# Side-chain swaps in a minibinder against a PemK/MazF family toxin

The target is a type II toxin-antitoxin system PemK/MazF family toxin from Actinomycetes.

Target sequence: MRGDVFVLKAASTKGHEQRGPRFAVVVQSSRLEHLSTWLVVPTSTRAQRYIFRPAVTIPHHGETVAVCDAMTAVDPQARLGEYVGYLPLDQMQQIDRAVLALLDLD

Starting minibinder: SVRKMLAKRFKFAIERLQMNGDSDKELKKRYADFLESQVYAIKKAGMNSGAIKALVAEAEAFIAEMRASLDDDDPVDRDKLLSLLKRLLKAVQ

This is the structural model for those sequences.
């Protein structure tokens, strides 16, 4: 569902890009979860910080950055691993505002 | 397969409900939207046994109930929702 956090599996064979666990925040509408791909926002502790990359807290894993400008469609069976939990509403609202700003819809 | 995909989605929905941090209004919206999406996928896949049709009808009634009460302060019946999700999970496995 929208706001759920999963382990994000590597799409690439480039091993050095997989330092530490990576996560994906589901931003796909819950009305559209029947689609074969889901829109997700990846997280990174190493991303450069901008106003459109809000800080988020991953359950049991601590603070990271939601890289909203790296939002992408993934096959959830191929790319989403273990269910980690979900973001609080206030953090999802920050992601919402960042995505709207990135799309010039604010 | 569609059955495997549906089973995985119902399993995650159960896990989220049991972790519980959403308000009743957020729960009503999220689970109504989620159930609607899975009902669409069930119908599109042609899954129409008597048992599945009965569960789909129950899900559609619960979607309508949750959406009709979005602006009410009435709590969501979490036990009913959990029972429905578990029965749907079993039915698509």
């Amino acid at each position: 569902m929208r706001g759920d956090v999963f382990v994000l599996k590597a799409a690439s064979t480039k091993g050095h890009e997989q330092r530490g666990p990576r996560f994906a925040v589901v931003v796909q509408s819950s009305r559209l979860e029947h689609l074969s791909t889901w829109l997700v926002v990846p997280t990174s502790t190493r991303a450069q910080r901008y106003i459109f990359r809000p800080a988020v807290t991953i359950p049991h894993h601590g603070e990271t950055v939601a890289v909203c400008d790296a939002m992408t469609a993934v096959d959830p069976q191929a790319r989403l691993g273990e269910y980690v939990g979900y973001l609080p509403l206030d953090q999802m609202q920050q992601i919402d505002r960042a995505v709207l700003a990135l799309l010039d819809l604010d | 397969s569609v059955r495997k995909m549906l089973a995985k989605r119902f399993k995650f929905a159960i896990e989220r409900l049991q972790m519980n941090g959403d308000s009743d209004k957020e729960l009503k919206k999220r689970y109504a939207d989620f159930l609607e999406s899975q009902v669409y996928a069930i119908k599109k896949a042609g899954m129409n046994s008597g048992a599945i049709k009965a569960l789909v009808a129950e899900a559609e009634a619960f979607i309508a109930e949750m959406r009709a009460s979005l602006d009410d302060d009435d709590p969501v019946d979490r036990d009913k929702l959990l029972s429905l999700l578990k029965r749907l999970l079993k039915a698509v496995q």

Nothing here has been tested at the bench: the structures and all effects on binding are a model's predictions.

## Candidate 1: F12M/N20M

F12M/N20M is predicted to be deleterious, so the starting sequence remains the working design. Binder F12, in helix 1, rests against target F6 and Y83, while loop residue N20 only grazes target Y86. The model cannot place the variant reliably, leaving no new contacts to read, and neither swap can be blamed alone.

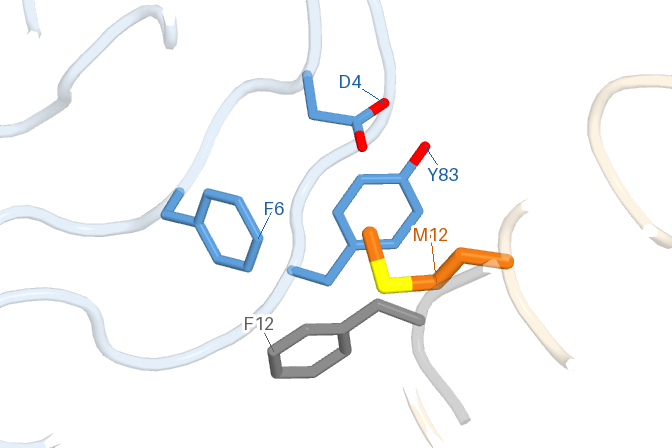
F12M beside target D4, F6 and Y83, with the old side chain in gray, the new one in orange and target residues in blue. In every panel, a dashed line is a polar contact in that particular model; the text counts only contacts that most of the models share.

## Candidate 2: K4E

K4E is predicted to be neutral and is not kept. Lysine and glutamate at this helix 1 position both just brush target Q77, which probably explains why reversing the charge matters little. Elsewhere, binder D33 loses its salt bridge to target R31 at no evident cost.

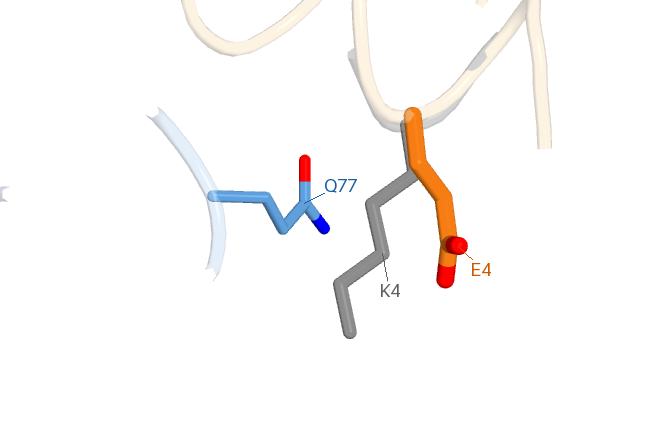
K4E near target Q77.

## Candidate 3: S37N

S37N brings a large predicted loss. In helix 2, binder S37 sits against target R31 and hydrogen-bonds to the backbone of target E33 and H34, as well as to the H34 side chain. With asparagine, no dependable binding arrangement emerges. A small hydroxyl appears to fit this target loop in a way the longer amide cannot.

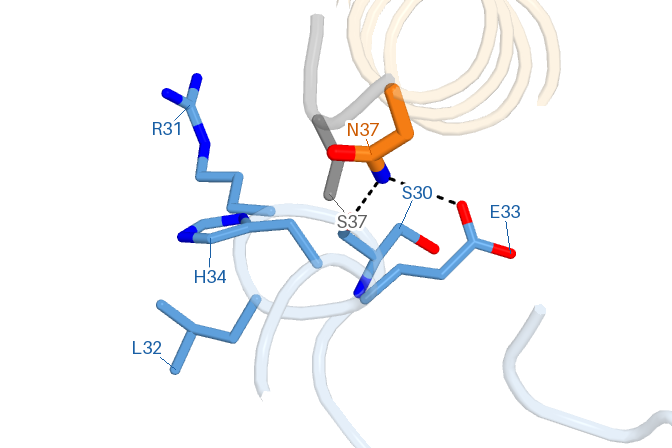
S37N against the target loop from S30 to H34.

## Candidate 4: E15K/F34Y/S37D

E15K/F34Y/S37D comes out far behind in the prediction. In the working design, E15 of helix 1 contacts target Y83, F34 of helix 2 contacts target M1, and S37 bonds to the target loop. The variant's placement is uncertain. Aspartate at 37 is a plausible culprit, being larger than serine and lacking its hydrogen-bond donor, but the other swaps may contribute.

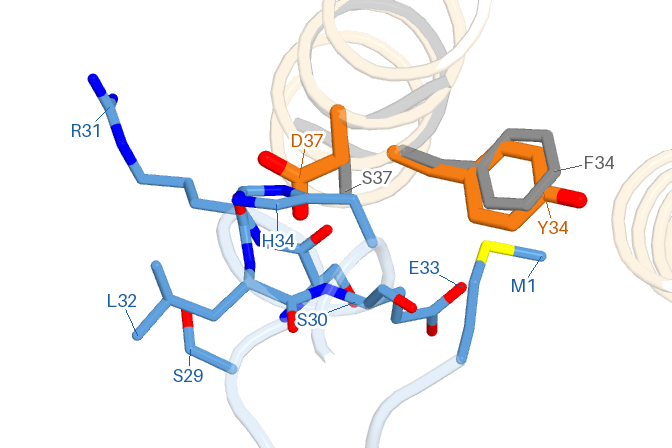
S37D and F34Y laid onto the earlier design's pose, with target M1 and S29 to H34.

## Candidate 5: R16H

With R16H, predicted affinity is lower. Binder R16 extends from helix 1 to lie against target M1, D4 and Y86, forming a salt bridge with D4. The histidine variant yields no trustworthy complex. Shorter and mostly uncharged, histidine probably cannot replace that ion pair.

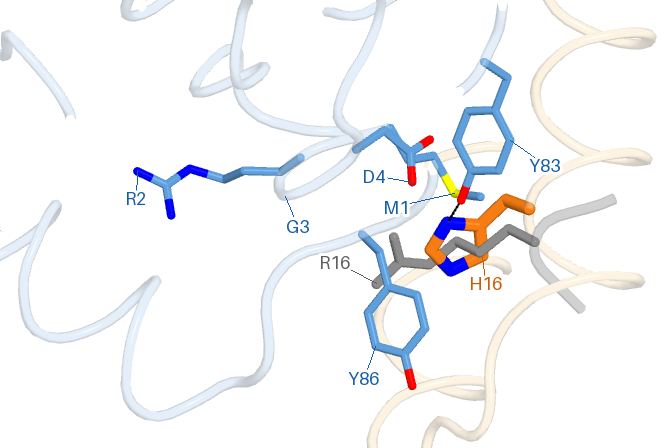
R16H among target M1, R2, D4, Y83 and Y86.

## Candidate 6: R9Y

R9Y gives a large predicted gain and becomes the working design. Binder R9, in helix 1, leans on target W38 and hydrogen-bonds to the backbone of target E33 and L35. Tyrosine keeps the W38 contact and bonds to target Q77 instead. Its rigid aromatic ring may suit the tryptophan better while still offering a polar tip.

Elsewhere, binder D22 gains packing and a backbone hydrogen bond with target Y86. Two less favorable changes come along: binder R30 now lies near the like-charged target R2, and binder D33 loses its salt bridge to target R31.

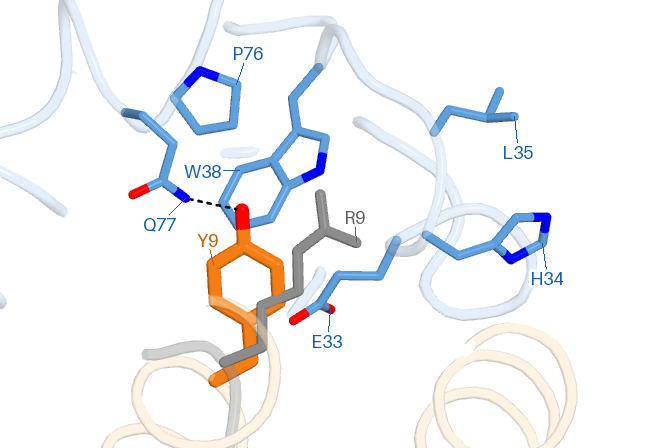
R9Y with target E33, L35, W38 and Q77.

## Candidate 7: Y9R/M66L/S69D

The modelled interface deteriorates sharply with Y9R/M66L/S69D. The restored arginine touches target W38 and bonds to the backbone of target E33, but tyrosine's link to target Q77 is gone. Binder positions 66 and 69, in helix 3, make no lasting target contact before or after. Given candidate 6, removing Y9 is the likely main cause.

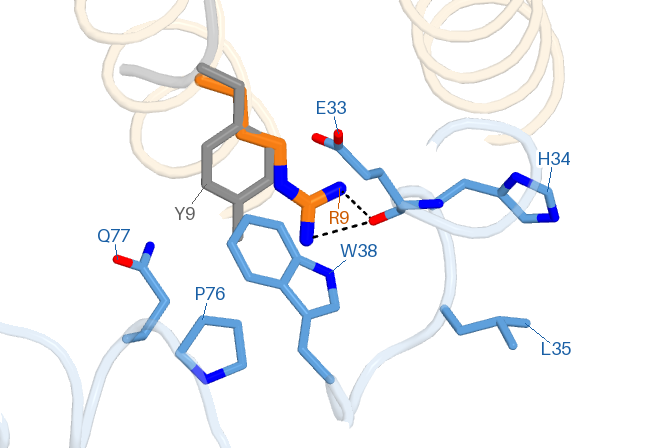
Y9R with target E33, W38 and Q77.

## Candidate 8: Y9R/F12I/D33H

Y9R/F12I/D33H is predicted to be strongly deleterious. Binder R9 bonds to the backbone of target E33 but holds neither W38 nor Q77. Binder I12 still meets target F6 and Y83, and binder H33 in helix 2 keeps aspartate's contacts with target S30 and R31. Links from binder K8, M19 and D22 to target Q77, G85 and Y86, respectively, also drop out. Y9R is again the leading suspect, though it is not isolated here.

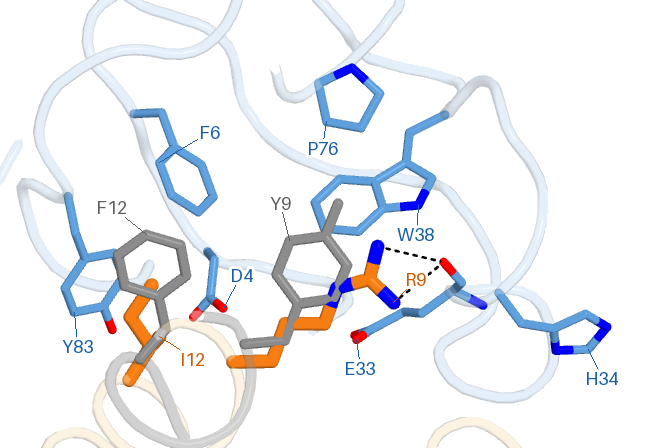
Y9R and F12I with target F6, E33, W38 and Y83.

## Candidate 9: R30N

Predicted affinity is much lower with R30N. Binder R30, in helix 2, lies against target M1 and close to the positive target R2. Asparagine would remove that repulsion, yet the model finds no convincing way to dock the variant. Lost packing on M1 might matter in this particular background, but the contacts do not settle the cause.

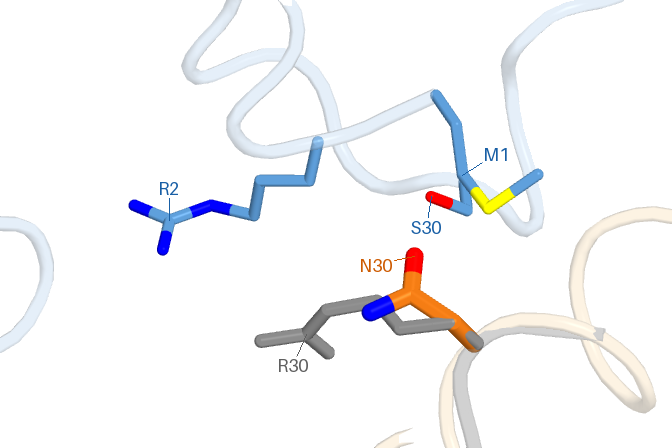
R30N laid onto the earlier design's pose, near target M1, R2 and S30.

## Candidate 10: M19L

M19L produces a large predicted loss. Binder M19, in helix 1, spans G85 and Y86 of a target strand, whereas leucine reaches only Y86. Both are hydrophobic, so shape is the likely difference: unbranched methionine can stretch over the glycine, where the shorter, branched leucine falls short.

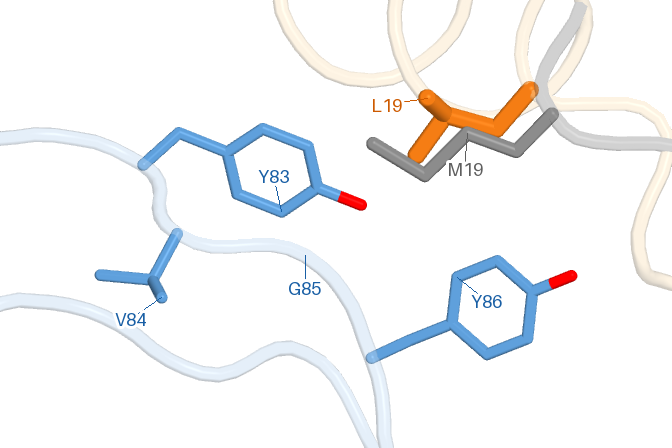
M19L beside target Y83, V84, G85 and Y86.

## Candidate 11: F12N/E15K/S23G

F12N/E15K/S23G comes out behind in the prediction. Binder N12 retains contact with target F6 and Y83, K15 stays on Y83, and binder loop position 23 has no persistent partner either way. The losses lie elsewhere: binder K8 releases target Q77, and binder D22 releases target Y86. Glycine may loosen the loop next to D22, although S23G is not tested alone.

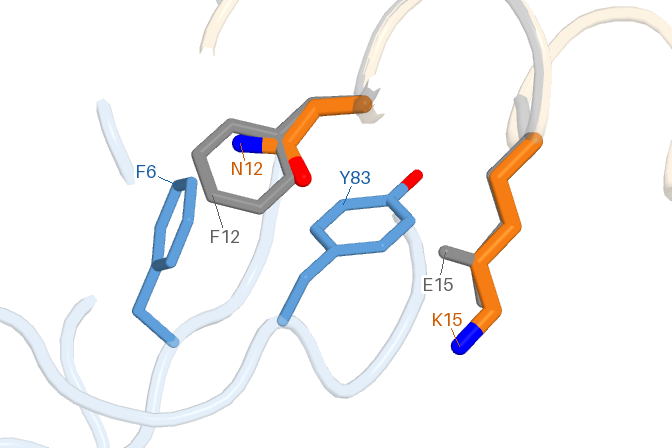
F12N and E15K with target F6 and Y83.

## Candidate 12: Y40S

Y40S is predicted to be highly deleterious. Binder Y40, in helix 2, rests on target H34, and with serine there the complex can no longer be modelled with confidence. The ring probably gives the histidine a broad surface that a small hydroxyl side chain cannot supply.

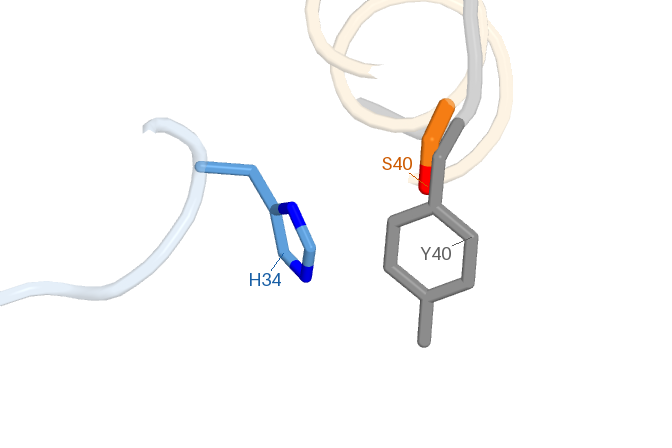
Y40S next to target H34.

## Candidate 13: F12N/E15A

F12N/E15A is predicted to be beneficial, and both swaps join R9Y in the working design. Binder N12 touches target F6 and Y83, and A15 touches Y83, as their predecessors do. The hydrogen bond from binder K8 to target Q77 disappears, so the contacts do not explain the gain. Since candidate 11 also carries F12N, its predicted loss points toward E15K, S23G or their combination.

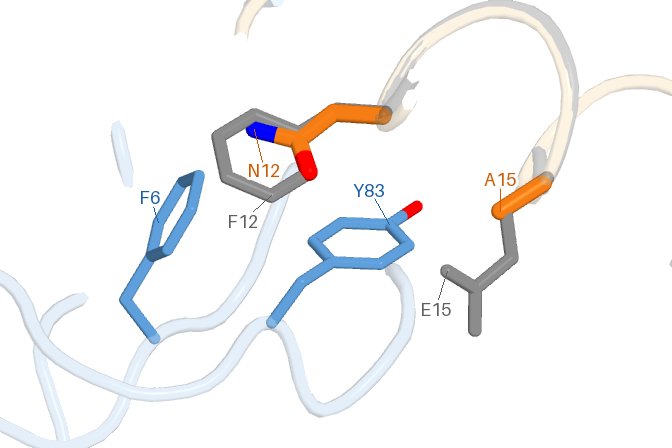
F12N and E15A with target F6 and Y83.

## Candidate 14: D22E/R30N/M66S

The modelled interface improves with D22E/R30N/M66S, and all three swaps are carried forward. In the binder loop, E22 stays against target Y86 without aspartate's backbone hydrogen bond. Binder N30 only skims target M1 and S30, and no longer puts a positive charge near target R2. Binder position 66 still has no stable target contact.

Relief of repulsion may help, but R30N alone is a large predicted loss in candidate 9. Its effect seems to depend on the accompanying swaps or the newly added F12N/E15A, and no single change can take the credit.

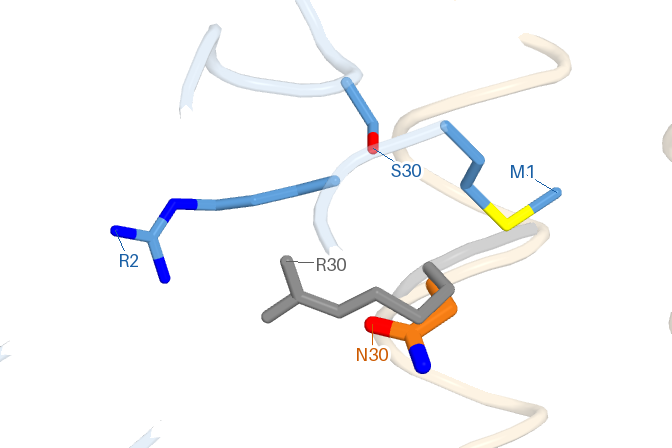
R30N near target M1, R2 and S30.

## Candidate 15: N20H

Predicted affinity is essentially unchanged by N20H, and the working design keeps asparagine. Either side chain makes only glancing contact with target Y86, consistent with a loop position at the edge of the interface.

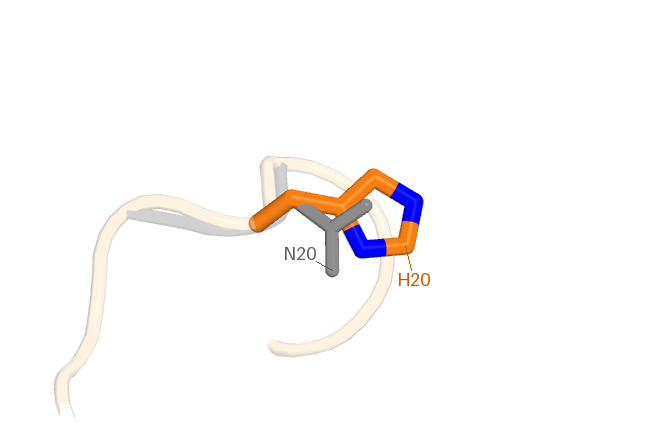
N20H, with no target residue close enough to be drawn.

## Candidate 16: A13L/G21I

A13L/G21I falls far behind in the prediction. In helix 1, leucine turns alanine's faint contact with target M1 into real packing. In the loop, isoleucine lies against target Y86, but glycine's backbone hydrogen bond to that residue is lost.

Neighboring contacts shift too. Binder Y9 bonds to target E33 instead of Q77, binder N12 leaves target Y83, and both now touch target M1 while binder R16 loses it. Added bulk may displace helix 1, or the loop may need glycine's backbone freedom; the pair of swaps cannot separate these readings.

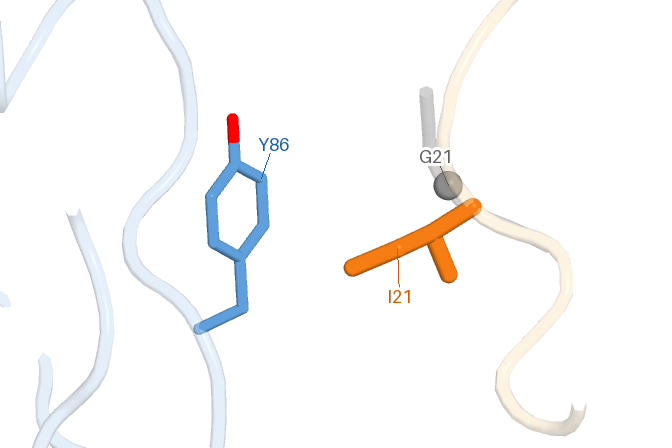
G21I beside target Y86.

## The best design in the series

Candidate 14 ranks highest, far ahead of the start in the prediction, and carries R9Y/F12N/E15A/D22E/R30N/M66S.

Final sequence: SVRKMLAKYFKNAIARLQMNGESDKELKKNYADFLESQVYAIKKAGMNSGAIKALVAEAEAFIAESRASLDDDDPVDRDKLLSLLKRLLKAVQ

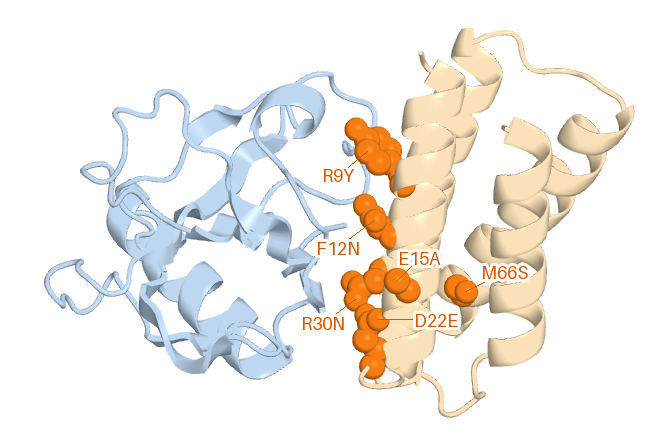
The whole final complex, with the target in pale blue, the binder in pale orange and side chains that differ from the start as orange spheres.

## What the predictions favor against this target

The final interface is modelled with confidence and rests on binder helices 1 and 2 and the loop between them. On helix 1, the predictions favor tyrosine at 9, against target W38 and bonded to Q77, the only predicted gain traced to a single swap. They also favor arginine at 16 to pair with target D4, and methionine at 19 to cover target G85 and Y86. Facing target F6 and Y83, an aromatic partner is not required: binder N12 and A15 do well together. In the binder loop, G21 and E22 both engage target Y86.

On helix 2, the predictions favor a small hydroxyl at 37 for the target backbone at E33 and H34, and an aromatic ring at 40 against H34. Binder Y31 and F34 cover target M1, and binder E36 forms a salt bridge with target R31, though none of these is tested alone. Binder positions 4 and 20 tolerate their single swaps.

The predictions disfavor enlarging binder S37, shortening R16 or Y40, branching at 19, returning to arginine at 9, and adding bulk at 13 and 21 together. Asparagine at 30 fares well only alongside the other changes in candidate 14, so it should not be transferred on its own.